Designing a minibinder against the bacterial DNA mimic protein DMP19

Our starting design has 73 residues and lays two helices against the target, a bacterial DNA mimic protein DMP19 C-terminal domain-containing protein.

The target sequence: MGIPNRTLSDYQQAWEKLVDKGFSNYESMTPAERIWFNLQTLLDTVDNGGLISHYYNTDADRNRETIEDLIVFGFPELADLLLSINAWFPGGHPSLDIEERNDAISNWAEGQYDSLLEEFDNRFYAMETALESALVNHIEQKGLN

The starting binder: ETERPRNNKEEREETREFQREFFKILREIRSLINDPNVSEEDKEDLRILKRFLLRFIDFFFKKVFSFLRALRQ

Predicted structure:
């Protein structure tokens, strides 16, 4: 028997406003807004394309902050997945320049990380329900809706 | 009783494939911007196109991906 509680989709309108704020003035976000913005961005991106998709997109412009937010929010196991992938980049971090990140990924040997990415994705997927529930509680507790 | 479907492996690969092709296009635009045989007027048009495409992907994926999640719940 399921226990119906709110999901992130119940806050879609507020999410879209937060996304607009993130595009226009990310630096003005409160810590609570930043956690929601970065972690739902990560959750949605991984659900649709796996962990590597975080690195293809502008999401990884905020890779360091996303890792920090995961740790603070109580998901260090997910932060470890990102740190493990970061080690595959020159210098041990993805570049802040999206074109440089994509060039780095395109230079990996074909298939070099496919098995690890599949493993890491599966580990992420196993925690998605917990992350979503924690984000819903965060939105409600902080009055962000 | 309620379990929403997750994107299957093939759908996720289609998303990644789209992203890779998008960035191949951006790399081709960059190559033309740096090509001494391309006129400066055309290079400026390509710079404008590149800025538009990067803003498009930023906006598109954050809103589209959240929308797809909402539909699957």
């Amino acid at each position: 028997m399921g226990i119906p509680n709110r999901t992130l989709s119940d806050y879609q309108q507020a999410w879209e406003k937060l996304v607009d704020k993130g595009f226009s003035n990310y630096e003005s976000m409160t810590p609570a807004e930043r956690i929601w913005f970065n972690l739902q961005t990560l959750l949605d991106t991984v659900d649709n394309g796996g962990l590597i998709s975080h690195y293809y997109n502008t999401d990884a412009d905020r890779n360091r902050e996303t890792i920090e937010d995961l740790i603070v929010f109580g998901f260090p196991e997910l932060a470890d997945l990102l740190l493990s992938i970061n080690a595959w980049f020159p210098g041990g971090h993805p570049s802040l320049d999206i074109e440089e990140r994509n060039d780095a990924i395109s230079n990996w040997a074909e298939g070099q990380y496919d098995s690890l990415l599949e493993e890491f994705d599966n580990r992420f997927y196993a925690m998605e329900t917990a992350l979503e529930s924690a984000l819903v509680n965060h939105i409600e507790q902080k009055g962000l809706n | 009783e309620t379990e929403r479907p997750r994107n299957n492996k093939e759908e996720r690969e289609e998303t990644r494939e789209f992203q890779r092709e998008f960035f191949k296009i951006l790399r081709e635009i960059r190559s033309l911007i740096n090509d001494p045989n391309v006129s400066e007027e055309d290079k400026e048009d390509l710079r404008i196109l590149k800025r538009f495409l990067l803003r498009f992907i930023d906006f598109f994926f954050k809103k589209v991906f959240s929308f797809l999640r909402a539909l699957r719940q």

The binder's first helix runs past target Asn48, Gly49 and Tyr56 toward Glu99 and Asp103. The second crosses target Phe23, Val19 and Trp15. All structures and outcomes here are computed, with effects inferred by comparing predicted interfaces rather than measured. Each candidate is compared with the best design so far, the parent sequence.

We begin with Arg16Phe + Phe65Leu, and the modelled interaction gets much weaker. In the parent sequence, Arg16 hydrogen-bonds to the backbone of target Gly49 and rests against Ile52, while Phe65 contacts target Asn48. Phenylalanine cannot make that hydrogen bond, but the candidate has no reliable pose, and either mutation could be responsible.

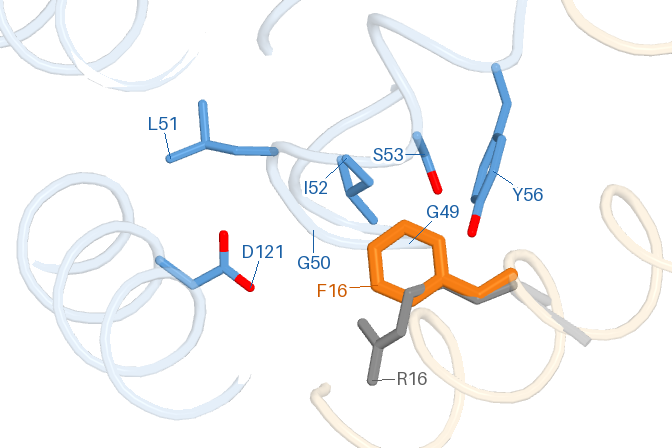
Arg16Phe, overlaid on the parent pose near target Gly49, Ile52 and Tyr56, with the old side chain gray, the new one orange and target residues blue. Each close-up shows one of several predicted models, with close polar atoms joined by dashes; some don't hold up in repeat predictions, and the text doesn't count them.

Phe23Met + Phe67Tyr is expected to reduce affinity sharply. Binder Phe23 lies against target Tyr56, Ile98 and Asn102, whereas Phe67 only grazes target Gln12 and Glu16. Again no dependable placement emerges, and we cannot separate the two effects.

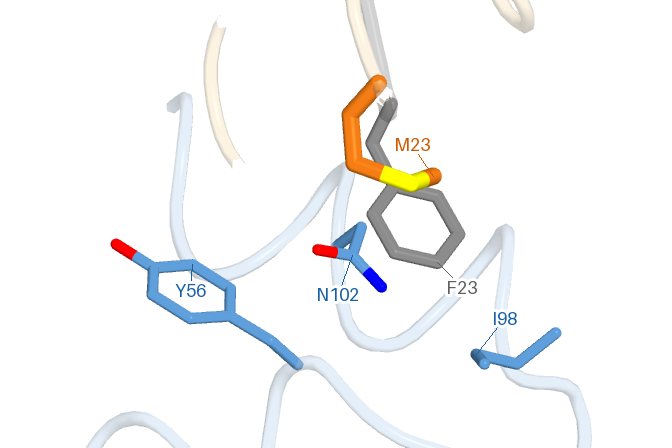
Phe23Met, overlaid on the parent pose beside target Tyr56, Ile98 and Asn102.

With Ser66Tyr, the modelled interaction becomes far weaker. The small serine hydrogen-bonds to target Gln12 and Trp15. A tyrosine ring probably needs more room than this spot offers, though the resulting pose is too uncertain to confirm that.

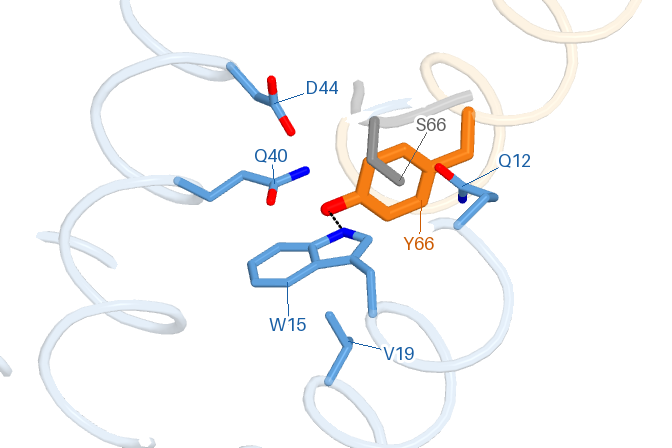
Ser66Tyr, with target Gln12, Trp15, Val19, Gln40 and Asp44.

Asp58Leu brings a large drop in expected affinity. Binder Asp58 touches target Phe23 and hydrogen-bonds to Thr58. Leucine's branched hydrocarbon may fit poorly beside that polar surface, but we have no trustworthy pose to inspect.

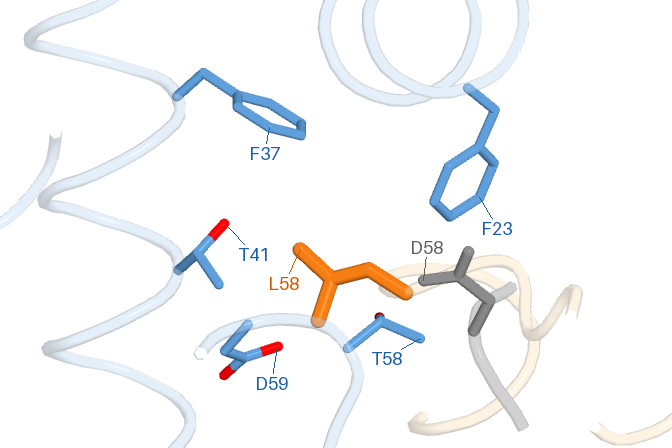
Asp58Leu, overlaid on the parent pose among target Phe23, Thr58 and Asp59.

Next is Phe59Tyr, and the modelled interaction gets stronger. The phenylalanine rests on target Phe23. Tyrosine keeps that contact, reaches target Val19 and hydrogen-bonds to Asp20, so its hydroxyl seems to supply a polar partner without sacrificing ring packing. Elsewhere, binder Arg20 gains a hydrogen bond to target Tyr56. This candidate becomes the parent sequence.

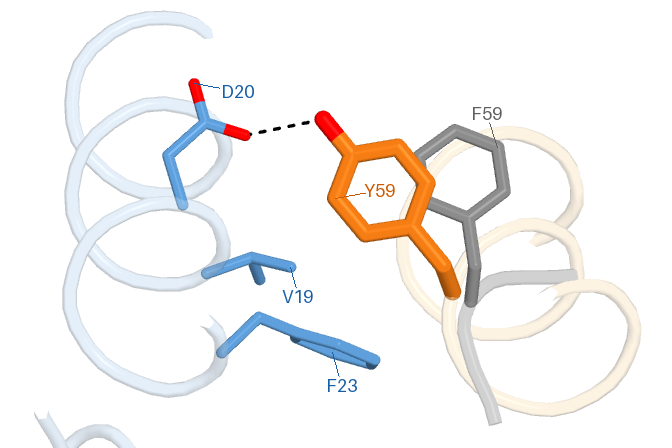
Phe59Tyr, with target Val19, Asp20 and Phe23.

For Gln19Ile + Arg20Lys, expected affinity falls steeply. Both new side chains still touch target Tyr56, but the hydrogen bonds from Gln19 to target Ser53 and Asn57 disappear, as does the one from Arg20 to Tyr56. Packing alone appears insufficient here.

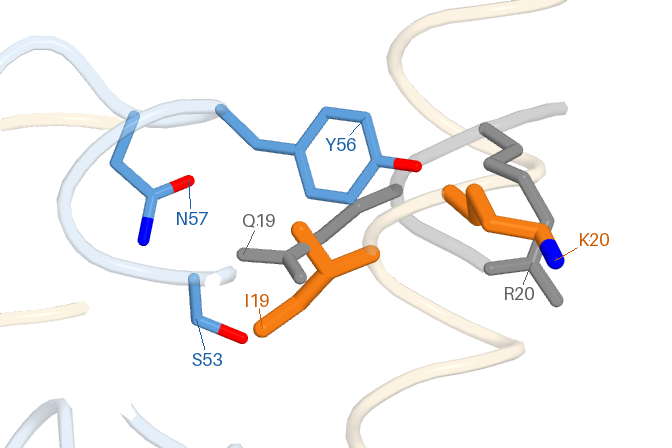
Gln19Ile + Arg20Lys, with target Ser53, Tyr56 and Asn57.

Gln19Leu on its own makes the modelled interaction much weaker. Leucine still lies against target Ser53 and Tyr56, but cannot hydrogen-bond, and neighboring Arg20 loses its bond to Tyr56 too. Both substitutions at position 19 suggest that the glutamine's amide matters.

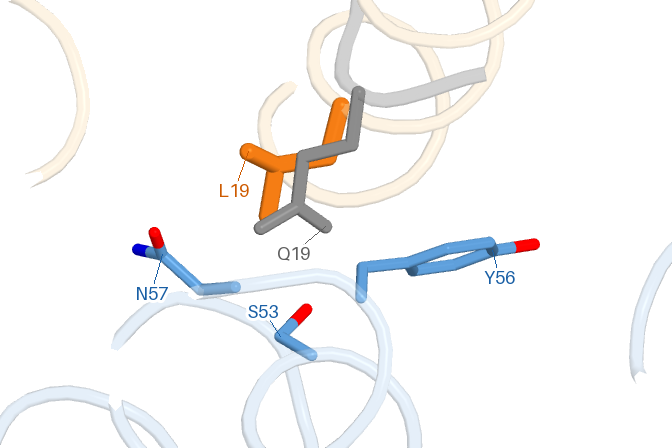
Gln19Leu, with target Ser53, Tyr56 and Asn57.

Ala70Arg leaves expected affinity essentially unchanged. Alanine touches target Gln12, and arginine extends the contact to Ser9 without forming a salt bridge. The extra reach apparently adds little, and we keep alanine.

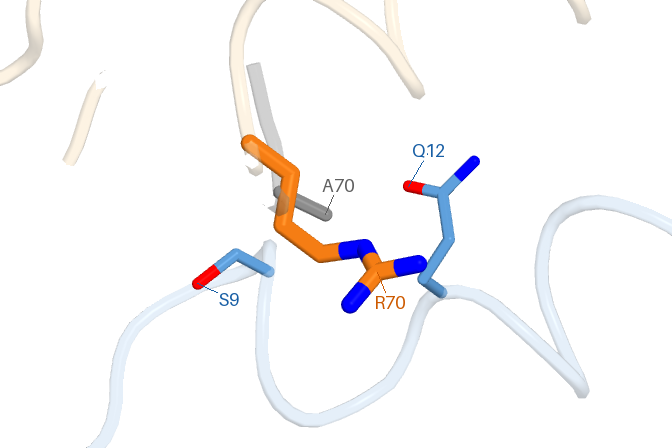
Ala70Arg, with target Ser9 and Gln12.

Phe23Met + Leu26Ile is expected to enhance affinity. Methionine retains the contacts with target Ile98 and Asn102 and adds Glu99, while isoleucine settles against Glu99, which leucine only brushed. Both may fit better along the glutamate's carbon stem. Methionine is therefore tolerated in this setting, despite the earlier pairing with Phe67Tyr. We carry both mutations forward.

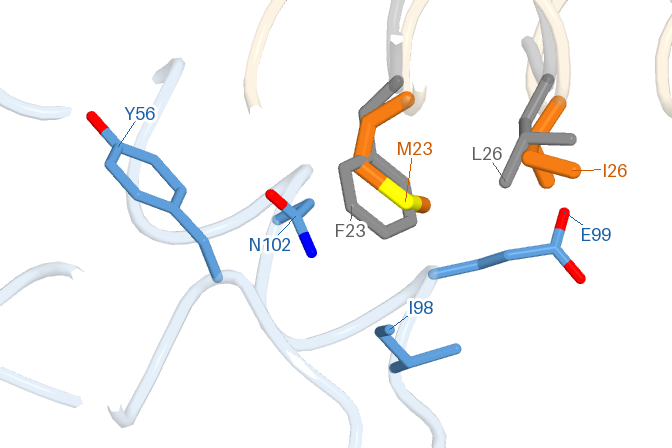
Phe23Met + Leu26Ile, with target Tyr56, Ile98, Glu99 and Asn102.

Under Lys62Val + Gln73Glu, the modelled interaction gets weaker. Lys62 stretches across target Val19, Phe37 and Thr41 and forms a salt bridge with Asp59; the short valine keeps only Val19. Glu73 adds a hydrogen bond to target Ser9 but sits near the like-charged Glu132. Losing the lysine's reach is a plausible cause, though it is not isolated.

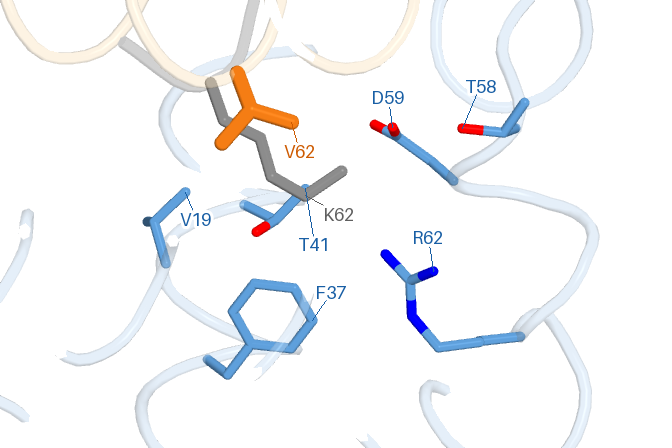
Lys62Val, with target Val19, Phe37, Thr41 and Asp59.

Arg30Val + Lys63Arg is expected to reduce affinity. Valine touches target Glu99 but gives up Arg30's salt bridges to Glu99 and Asp103. Arg63 keeps the bridge to target Asp20 and adds one to Glu16, while losing Val19 and a hydrogen bond to the Glu16 backbone. The new charge pair apparently does not cover these losses.

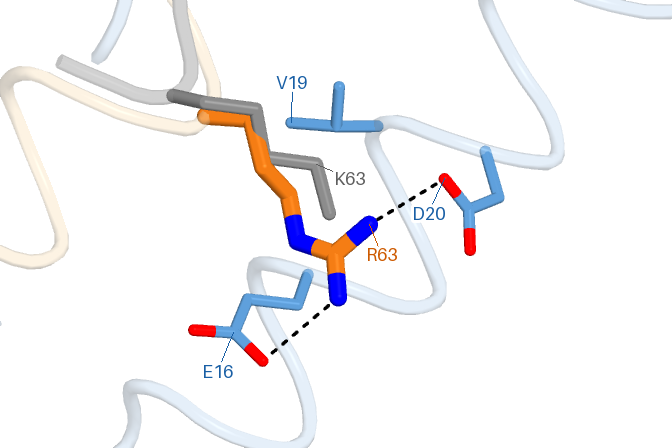
Lys63Arg, with target Glu16, Val19 and Asp20.

The modelled interaction gets far weaker with Ile26Ser + Lys62Arg. Serine trades packing against target Glu99 for a hydrogen bond. Arginine hydrogen-bonds to target Thr41 but loses the Asp59 salt bridge and, like the lysine, lies near the target's own Arg62. Keeping the positive charge does not preserve the pairing, although either mutation may contribute to the decline.

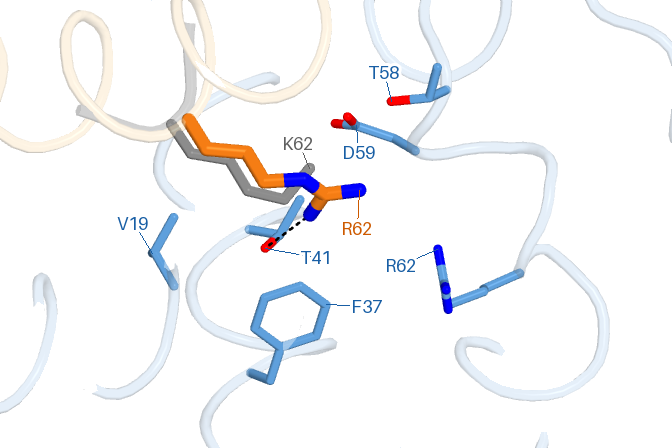
Lys62Arg, with target Thr41, Asp59 and Arg62.

Arg12Pro + Arg20Glu greatly reduces expected affinity. Arg12 lies along target Asn48 and Gly49 and hydrogen-bonds to Tyr125, whereas proline scarcely reaches Asn48 and may disturb the helix. Glu20 keeps no steady contact where arginine held target Tyr56. The binder shifts, and its Thr15 loses hold of target Asn48 and Gly49.

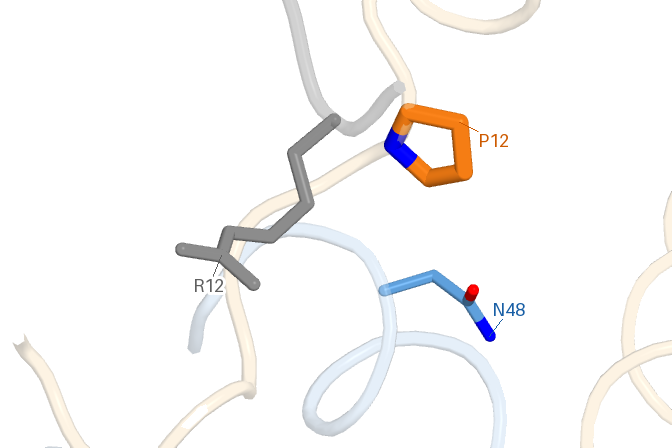
Arg12Pro near target Asn48, with the old binder overlaid on the new pose.

With Asp58Gly + Gln73Glu, the modelled interaction gets stronger. Glycine gives up the hydrogen bond to target Thr58, but also removes a negative charge beside target Asp59. It may relieve that repulsion without the bulk of the leucine we saw earlier. Glu73 hydrogen-bonds to target Thr7 and now Ser9, despite the nearby Glu132. Neither mutation is tested alone, and both join the parent sequence.

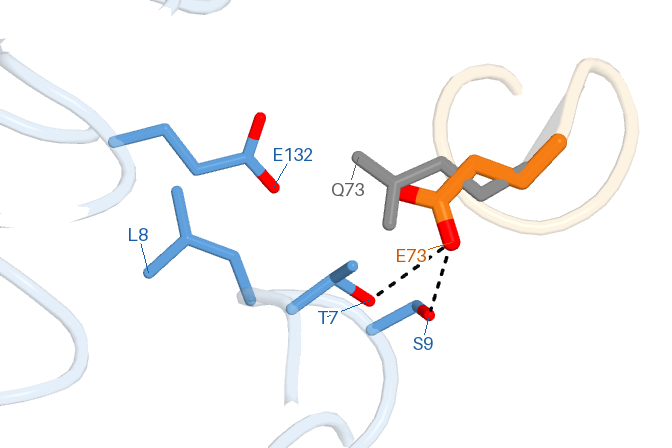
Gln73Glu, with target Thr7, Ser9 and Glu132.

Expected affinity drops sharply with Glu11Gln + Arg30Ile. Position 11 hardly touches target Asn48 in either form. Isoleucine rests on target Glu99, but the salt bridges to Glu99 and Asp103 vanish. Together with the valine candidate, this suggests that the acidic patch prefers a positive partner, though both candidates carry a second mutation.

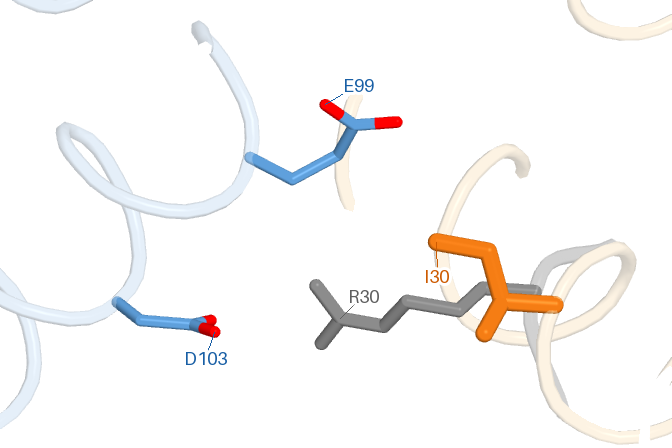
Arg30Ile, with target Glu99 and Asp103.

Ile26Leu weakens the modelled interaction. Restoring leucine reduces the packing against target Glu99 to a glancing touch. Because the two residues are isomers, shape is the likely reason, and this single mutation supports a contribution from isoleucine to the earlier paired gain.

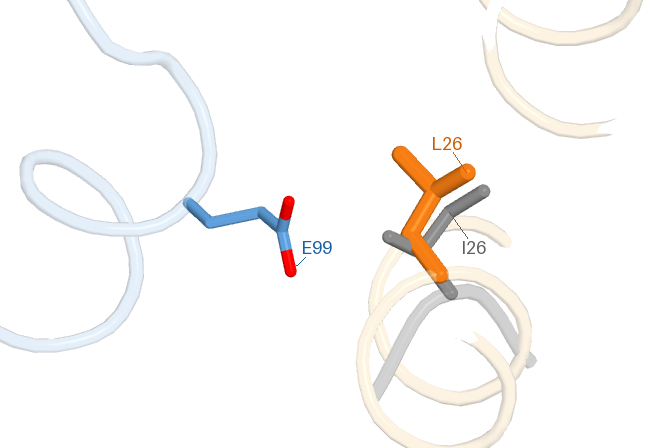
Ile26Leu, with target Glu99.

The best design overall carries Phe23Met + Leu26Ile + Asp58Gly + Phe59Tyr + Gln73Glu. Its interface is confidently predicted, and its modelled interaction is much stronger than that of the starting design.

Its sequence: ETERPRNNKEEREETREFQREFMKIIREIRSLINDPNVSEEDKEDLRILKRFLLRFIGYFFKKVFSFLRALRE

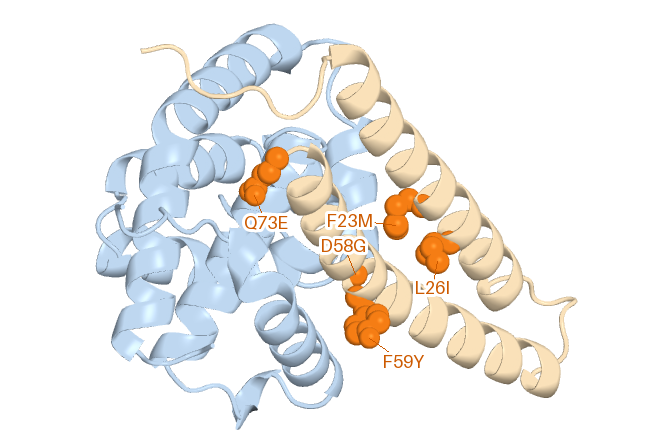
The final complex, with the target pale blue, the binder pale orange and side chains that differ from the start as orange spheres.

So what do the predictions favor against this target? On the first helix, they favor Gln19 for hydrogen bonds to target Ser53 and Asn57, and Ile26, alongside Met23, for packing near target Glu99. Paired mutations also argue for keeping arginines at 12, 16 and 20 along the target's Asn48 to Tyr56 stretch, and at 30 opposite Glu99 and Asp103.

On the second helix, they favor Tyr59, with its ring on target Phe23 and its hydroxyl toward Asp20, and a small polar residue at 66 beside target Trp15. Less directly, they support Lys62 reaching target Asp59, Lys63 near Asp20, and glycine at 58 together with Glu73. They disfavor leucine at 58, tyrosine at 66, and hydrocarbon side chains in place of the polar and charged contacts at 19, 30 and 62.